# A nanobody against a DUF7673 protein, side chain by side chain

The starting design is a 119-residue nanobody that lies across a helix and neighbouring loops of a DUF7673 domain-containing protein from Hyphomicrobiales. All structures and binding effects here are computational predictions, not measurements.

Target sequence: MSAALFPSGVEAYGALARLLDVAITDTGQGRRCANFVLAWWNAGQNGGFDLSDLWNVDDRLTSDMTTVFAYVARTPGGTYPVDYRDEIERVIALHRPAAEAA

Starting nanobody, numbered sequentially along the chain: QVQLVESGGGLVQAGGSLRLSCAASGYSLSGLDTGWYRQAPGKERELVAGITSDGIYTYYADSVKGRFTISRDNAKNTVYLQMNSLKPEDTAVYYCAAVDPRRGGRFYWGQGTQVTVSS

Backbone model:
Amino acid sequence: MSAALFPSGVEAYGALARLLDVAITDTGQGRRCANFVLAWWNAGQNGGFDLSDLWNVDDRLTSDMTTVFAYVARTPGGTYPVDYRDEIERVIALHRPAAEAA
Amino acid sequence: QVQLVESGGGLVQAGGSLRLSCAASGYSLSGLDTGWYRQAPGKERELVAGITSDGIYTYYADSVKGRFTISRDNAKNTVYLQMNSLKPEDTAVYYCAAVDPRRGGRFYWGQGTQVTVSS
């Protein structure tokens, strides 16, 4: 039995929505959830996800990250969460301020 | 423009059964992953059961495994939730949900149907 088809879209996008709710907070867990979501969105511009962050968020967030990861890994042709663009842009503004990089 | 309409909710005694239906109009369910969420008073909405667009894979919350069965009939553009051995803790508003697994991920929601399980 192939494990590649387990999470459905209702599971995965439910998990994404919960991760985004945390990612919009100015907290350590918020930053780690942002790191995860932004790695899916555009790692080239926003950075990747350090797997050690999985040890530094609440267990329910780790579970949601795992669900999204499995969904992304098995989705043919790659799929991006474009309907969440407004939420993701707010996450970028909070956790990736370009002015601070100077 | 997807419209989801739930039916089949109501009042039932503990141990009883209900079958919820979710009929879609304005769009075909045949490309969408679908599921049932529920929300009890004072609690967050939770995914109860899910089924992929091809019907091959199903998900059940631990609290309902063995008692609830999700199914879909793409020819009737409808998703079902058979609920057996109902308990008072199953009391909630049940929402039909759909998402396009190949696009953006925004949910389409029904209006909800009340299920009340009495002692």

The nanobody grips two patches. One is the target's helix from G9 to G14, with S8 just before it. Binder D33 and Y37 hydrogen-bond to its backbone, while L47, T52, Y59, V99 and F107 rest against this stretch. The other is the target loop around D83 and Y84, held by backbone hydrogen bonds from CDR3 residues G104, G105 and R106. Each candidate is compared with the parent sequence, meaning the best design so far.

## The CDR2 edge and the CDR3 loop

The first candidate, Y57A in CDR2, scores level with the parent sequence and is not kept. The tyrosine has no consistent contact with the target, and alanine only grazes target F6, so the ring seems dispensable in this setting.

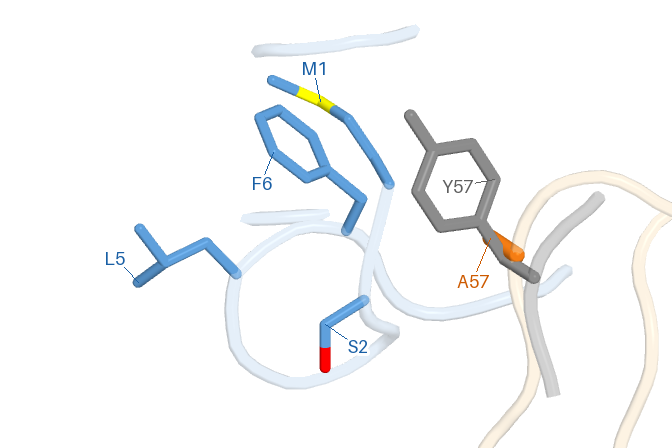
Y57A near target L5 and F6, with the old side chain in gray, the new one in orange and target residues in blue. In every panel, a dashed line is a polar contact in that particular model; the description keeps to bonds found in a majority of the models.

With P101Y in CDR3, predicted affinity decreases. The proline's backbone hydrogen-bonds to target Y71, whereas the tyrosine variant cannot be placed reliably. Proline restricts backbone motion and may help hold the loop in shape.

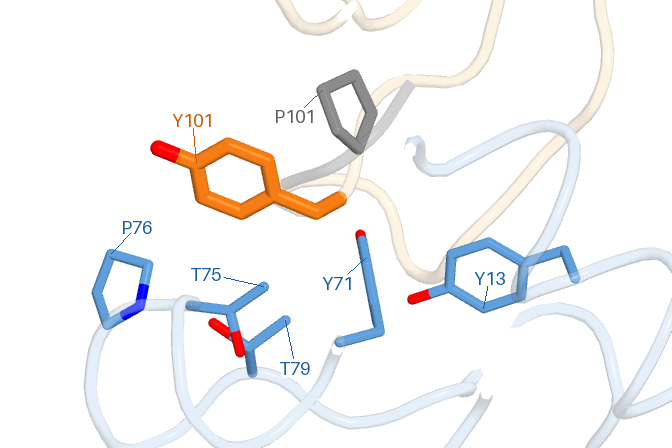
P101Y beside target Y13, Y71 and T79.

Combining Y57I in CDR2 with P101V and G104F in CDR3 makes the modelled interaction much weaker. The mutations replace the idle Y57 and two hydrogen-bonding residues: P101, paired with target Y71, and G104, paired backbone to backbone with target D83. No dependable complex emerges. The CDR3 changes are the likelier cause, though this candidate cannot separate them.

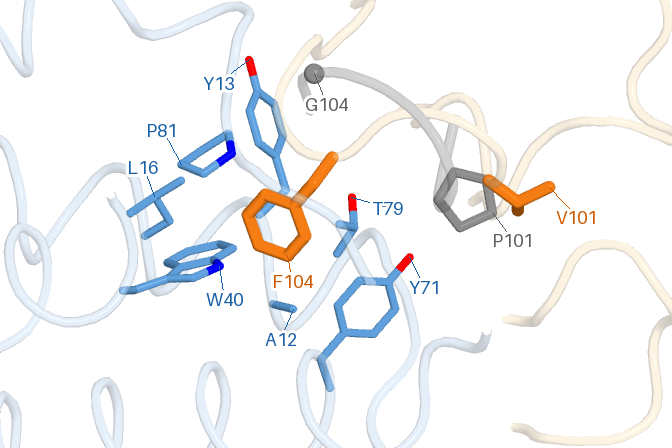
G104F and P101V among target Y13, W40, Y71 and P81.

G105R, one step along CDR3, scores far below the parent sequence. The glycine's backbone bonds to target Y84, and with arginine the binding mode becomes uncertain. A positive charge near target D83 might look attractive, but the loop probably needs glycine's small size or backbone freedom.

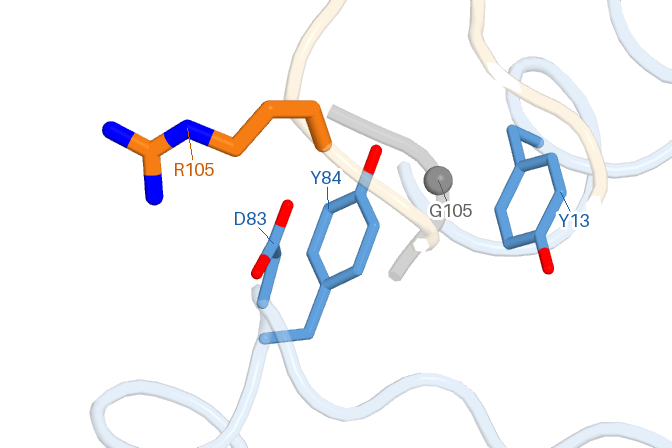
G105R next to target Y13, D83 and Y84.

## Around the target's V10 and Y13

Predicted binding is much weaker with G50L in CDR2. The glycine just brushes target V10, and the leucine variant has no trustworthy placement. Although leucine suits valine chemically, there may be too little room for it here.

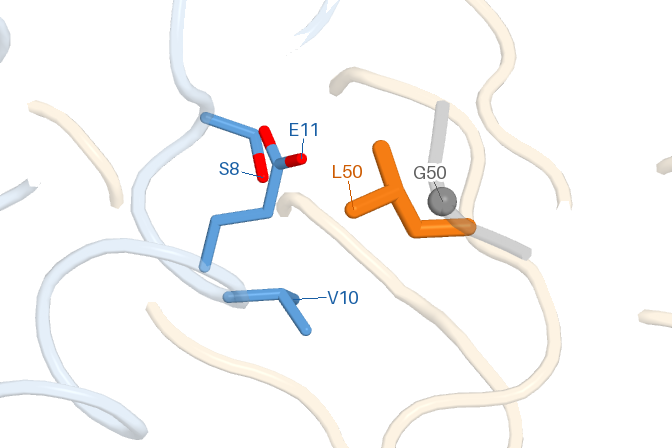
G50L facing target S8, V10 and E11.

V99Y in CDR3 also underperforms badly in silico. The valine nestles against target G9, V10 and Y13, while tyrosine leaves the complex poorly defined. A long ring with a polar tip presumably fits badly where a compact hydrophobic group already meets the helix.

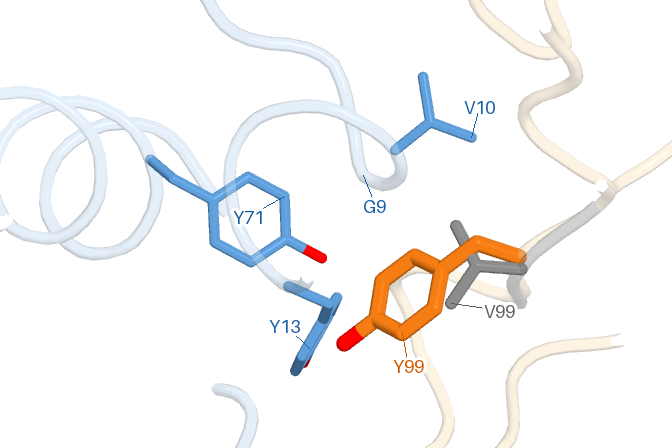
V99Y laid onto the earlier design's pose, with target G9, V10, Y13 and Y71.

With F107I, also in CDR3, predicted affinity increases. Phenylalanine lies against target V10, Y13 and G14; isoleucine keeps only Y13, but binder G105 gains a backbone hydrogen bond to target D83. The smaller hydrophobic side chain may let CDR3 settle closer to the target loop. F107I joins the parent sequence.

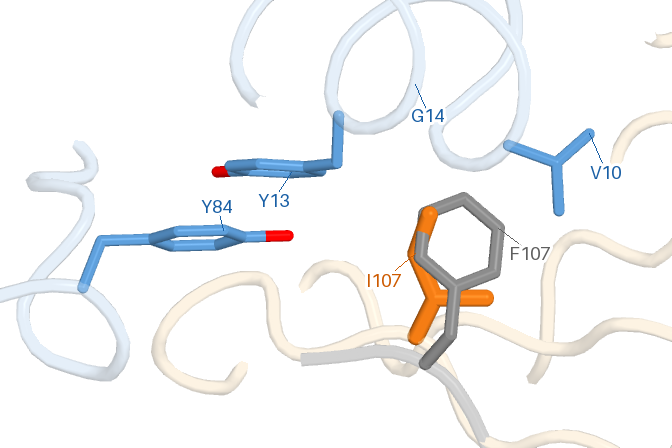
F107I against target V10, Y13, G14 and Y84.

G104I scores below this new parent sequence. In place of glycine's backbone bond to target D83, isoleucine reaches target A12, L16, W40 and Y71, and binder R103 and R106 form salt bridges with D83. However, binder V99 loses target Y13, and G105 loses its bonds to D83 and Y84. The new contacts apparently do not repay the disruption of that backbone pairing.

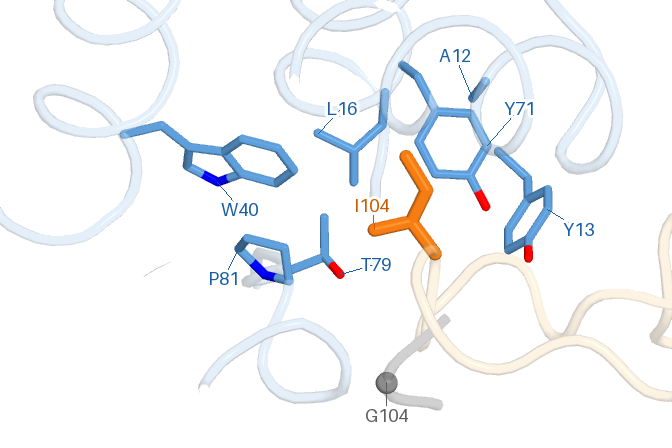
G104I among target A12, L16, W40 and Y71, with the old binder laid onto the new pose.

## Where the target's S8 leads into the helix

The modelled interaction gets much weaker with D33I in CDR1. Aspartate sits against target S8 and G9 and hydrogen-bonds to the G9 backbone; the isoleucine variant finds no convincing position. Backbone NH groups at the start of a helix lack partners within it, so they suit a carboxylate, and a hydrocarbon cannot fill that role.

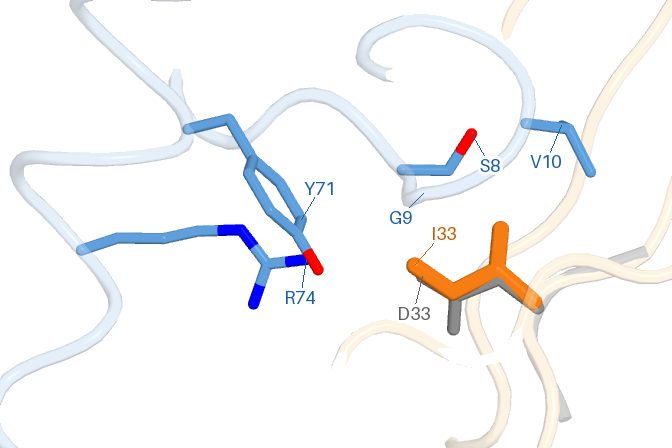
D33I laid onto the earlier design's pose, near target S8, G9 and V10.

A candidate carrying I56S and Y57M in CDR2 and A97F at the base of CDR3 falls far below the parent sequence in silico. Beforehand, I56 has no regular partner, Y57 now leans on target F6, and A97 skims target V10. Afterwards, the arrangement is too uncertain to read. Crowding of V10 by phenylalanine is plausible, but the mutations are not separated.

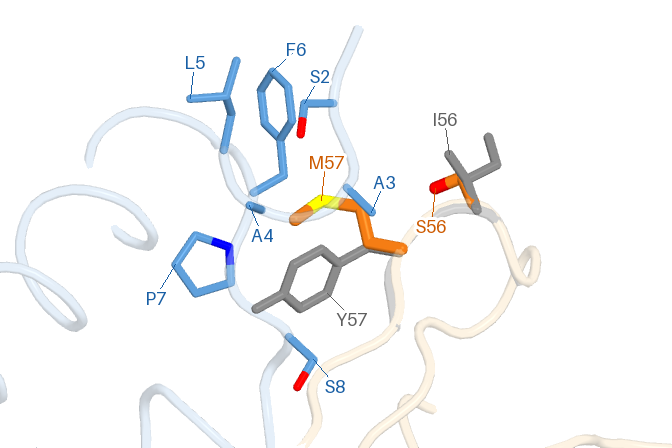
Y57M and I56S laid onto the earlier design's pose, beside target residues S2 to S8.

T52N in CDR2 leaves predicted affinity essentially unchanged and is set aside. Threonine rests on target S8, while asparagine makes glancing contact with F6 and S8. Either small polar residue seems acceptable at this edge.

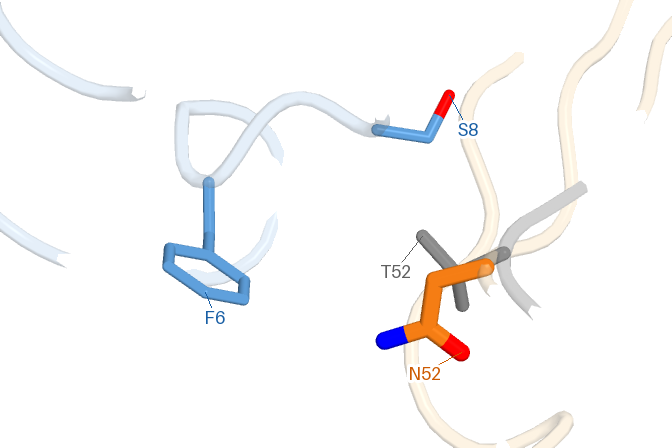
T52N beside target F6 and S8.

## Along the target's D83 loop

For G105P, predicted binding is far weaker. Glycine's backbone now bonds to both target D83 and Y84, and the proline variant cannot be docked with confidence. Proline lacks a backbone NH and locks the chain. Together with the arginine result, this suggests that CDR3 depends on glycine here.

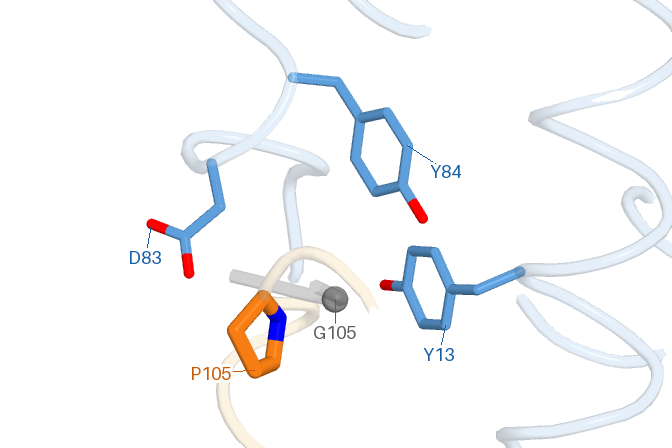
G105P near target Y13, D83 and Y84.

G104K likewise scores far below the parent sequence. The model no longer gives a reliable complex in which to find glycine's backbone bond to target D83. Since both lysine and isoleucine do worse, the trouble is probably the added side chain, whatever its charge.

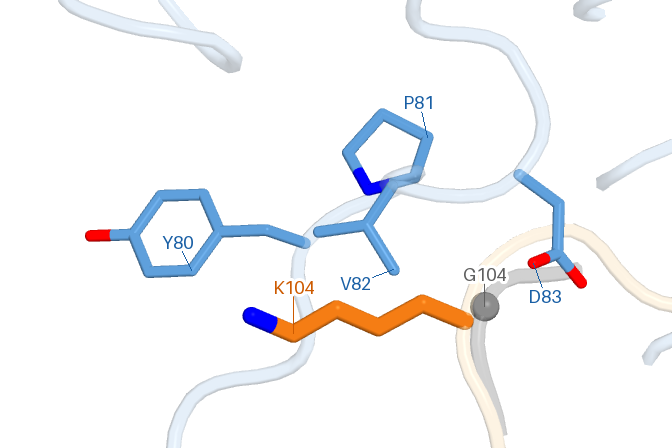
G104K laid onto the earlier design's pose, along target Y80, P81, V82 and D83.

## CDR2 and its neighbours across the interface

Together, T34V in CDR1 and G50A and T52N in CDR2 outperform the parent sequence in silico. Valine brushes target V10 as threonine did, alanine extends glycine's light V10 contact to S8, and asparagine takes over threonine's place on S8. Framework Y37 also gains contact with V10. These modest changes may tighten the fit around the helix, with alanine fitting where leucine seemingly could not. None can be credited individually, and T52N alone was neutral. All three are carried forward.

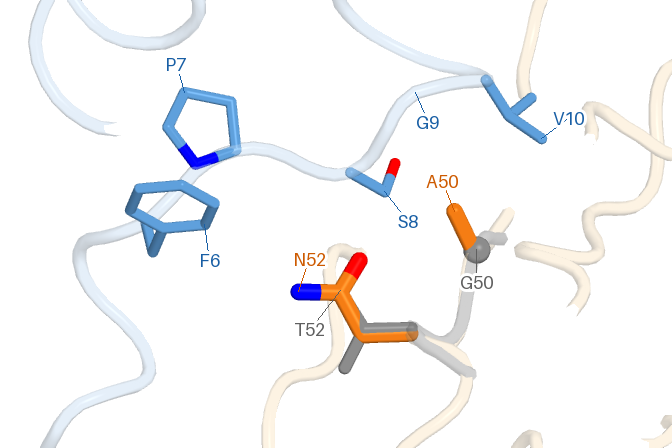
T52N and G50A alongside target residues F6 to V10.

Predicted affinity decreases sharply when N52T and Y57I in CDR2 are combined with G104F in CDR3. In the parent sequence, N52 meets target S8, and G104 pairs with target D83. Y57 by now spreads over target A4 to S8 and hydrogen-bonds to E11. The candidate yields no credible complex. Given the earlier results at position 104, G104F is the natural suspect, though it is not isolated.

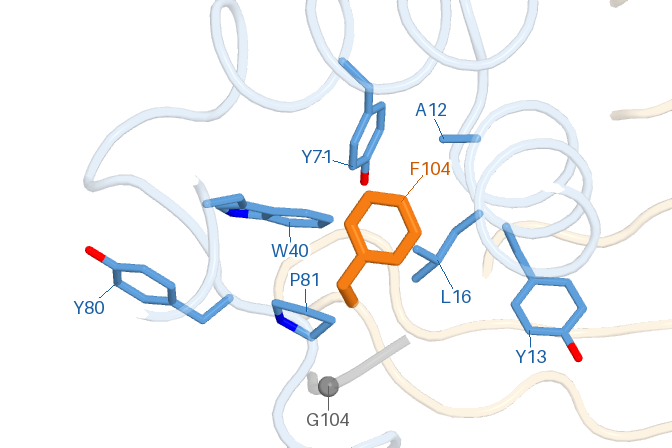
G104F among target Y13, W40, Y71 and P81.

Y57T in CDR2, with G104H and R106Y in CDR3, gives a much weaker modelled interaction. Besides Y57's broad contact and G104's backbone bond, this alters R106, which lies against target D83 and hydrogen-bonds to it. The new side chains cannot be located with confidence. Disturbing two residues that hold D83 could explain the loss, but their shares are unknown.

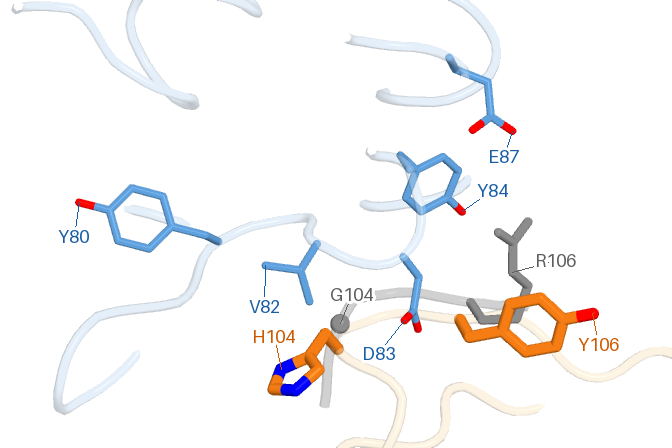
G104H and R106Y laid onto the earlier design's pose, by target V82, D83, Y84 and E87.

Y57I on its own scores above the parent sequence and is adopted. Isoleucine gives up the tyrosine's contacts with target A4 to S8 and E11, and makes no lasting ones itself. Its neighbour T58 now meets target S8 and hydrogen-bonds to E11, while framework L47 loses target V10. Removing the ring may let CDR2 approach through T58, although the contacts alone do not explain the gain. The result also points away from Y57I as the cause of the losses in the combinations containing it.

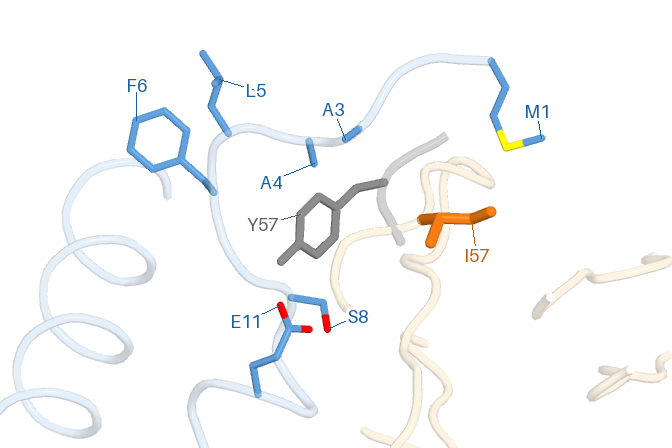
Y57I near target A4, L5, F6, S8 and E11.

## CDR1 facing the target's V10

With G35K in CDR1, predicted binding is much weaker. Glycine makes only slight contact with target V10, and the lysine variant has no well-defined binding mode. A long, charged side chain is probably hard to accommodate so close to the helix.

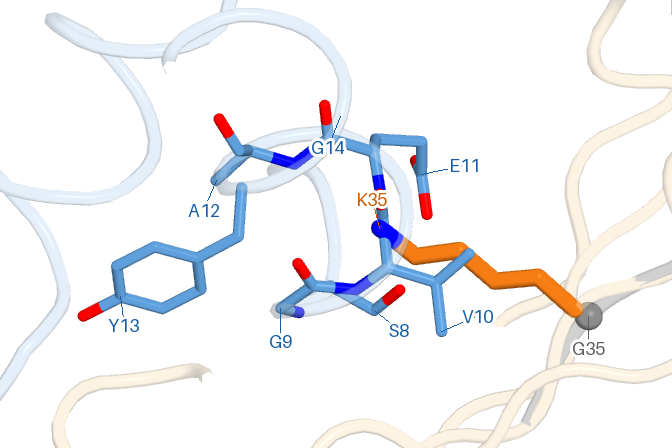
G35K laid onto the earlier design's pose, against target residues S8 to G14.

G35S also scores far below the parent sequence. Serine grazes target S8 as well as V10, and the nanobody moves on the target. Binder D33 gains a hydrogen bond to target Y71, P101 gains a backbone bond to T79, and I107 reaches V10. Meanwhile, D33 and T58 lose target S8, and T58 loses its bond to E11. Even a small side chain here appears to displace the binder.

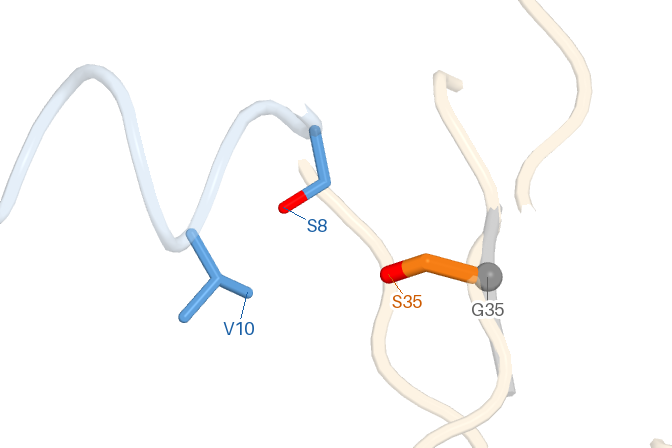
G35S beside target S8 and V10, with the old binder laid onto the new pose.

## What this target wants

The best design carries T34V, G50A, T52N, Y57I and F107I. It scores far above the starting nanobody, and its interface is predicted with moderate confidence.

Final nanobody: QVQLVESGGGLVQAGGSLRLSCAASGYSLSGLDVGWYRQAPGKERELVAAINSDGIITYYADSVKGRFTISRDNAKNTVYLQMNSLKPEDTAVYYCAAVDPRRGGRIYWGQGTQVTVSS

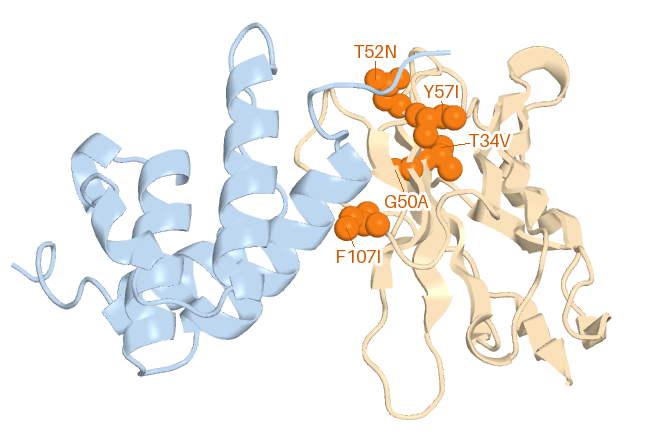
The final complex, with the target in pale blue, the binder in pale orange and the side chains that differ from the start as orange spheres.

At the target's helix, the predictions favor compact hydrophobic side chains: binder V99 against G9, V10 and Y13, and isoleucine over phenylalanine at 107, against Y13. They favor aspartate at binder position 33 to bond with the target's G9 backbone. Target E11 is held by binder L47 and Y59 and by a hydrogen bond from T58. Next door, isoleucine is preferred to tyrosine at 57 in the final setting, and threonine or asparagine will serve at 52.

At the target's V82 to Y84 loop, the predictions favor backbone hydrogen bonds, with glycine at binder positions 104 and 105 and R106 lying against D83. Proline at 101 is also worth keeping over tyrosine.

The main thing to avoid is bulk where the two proteins come close. The models favor glycine at binder position 35 and glycine or alanine at 50, and disfavor tyrosine at 99 and every replacement tried for the two CDR3 glycines. Extra contacts, even salt bridges, bring no predicted benefit here when they displace the existing hydrogen bonds.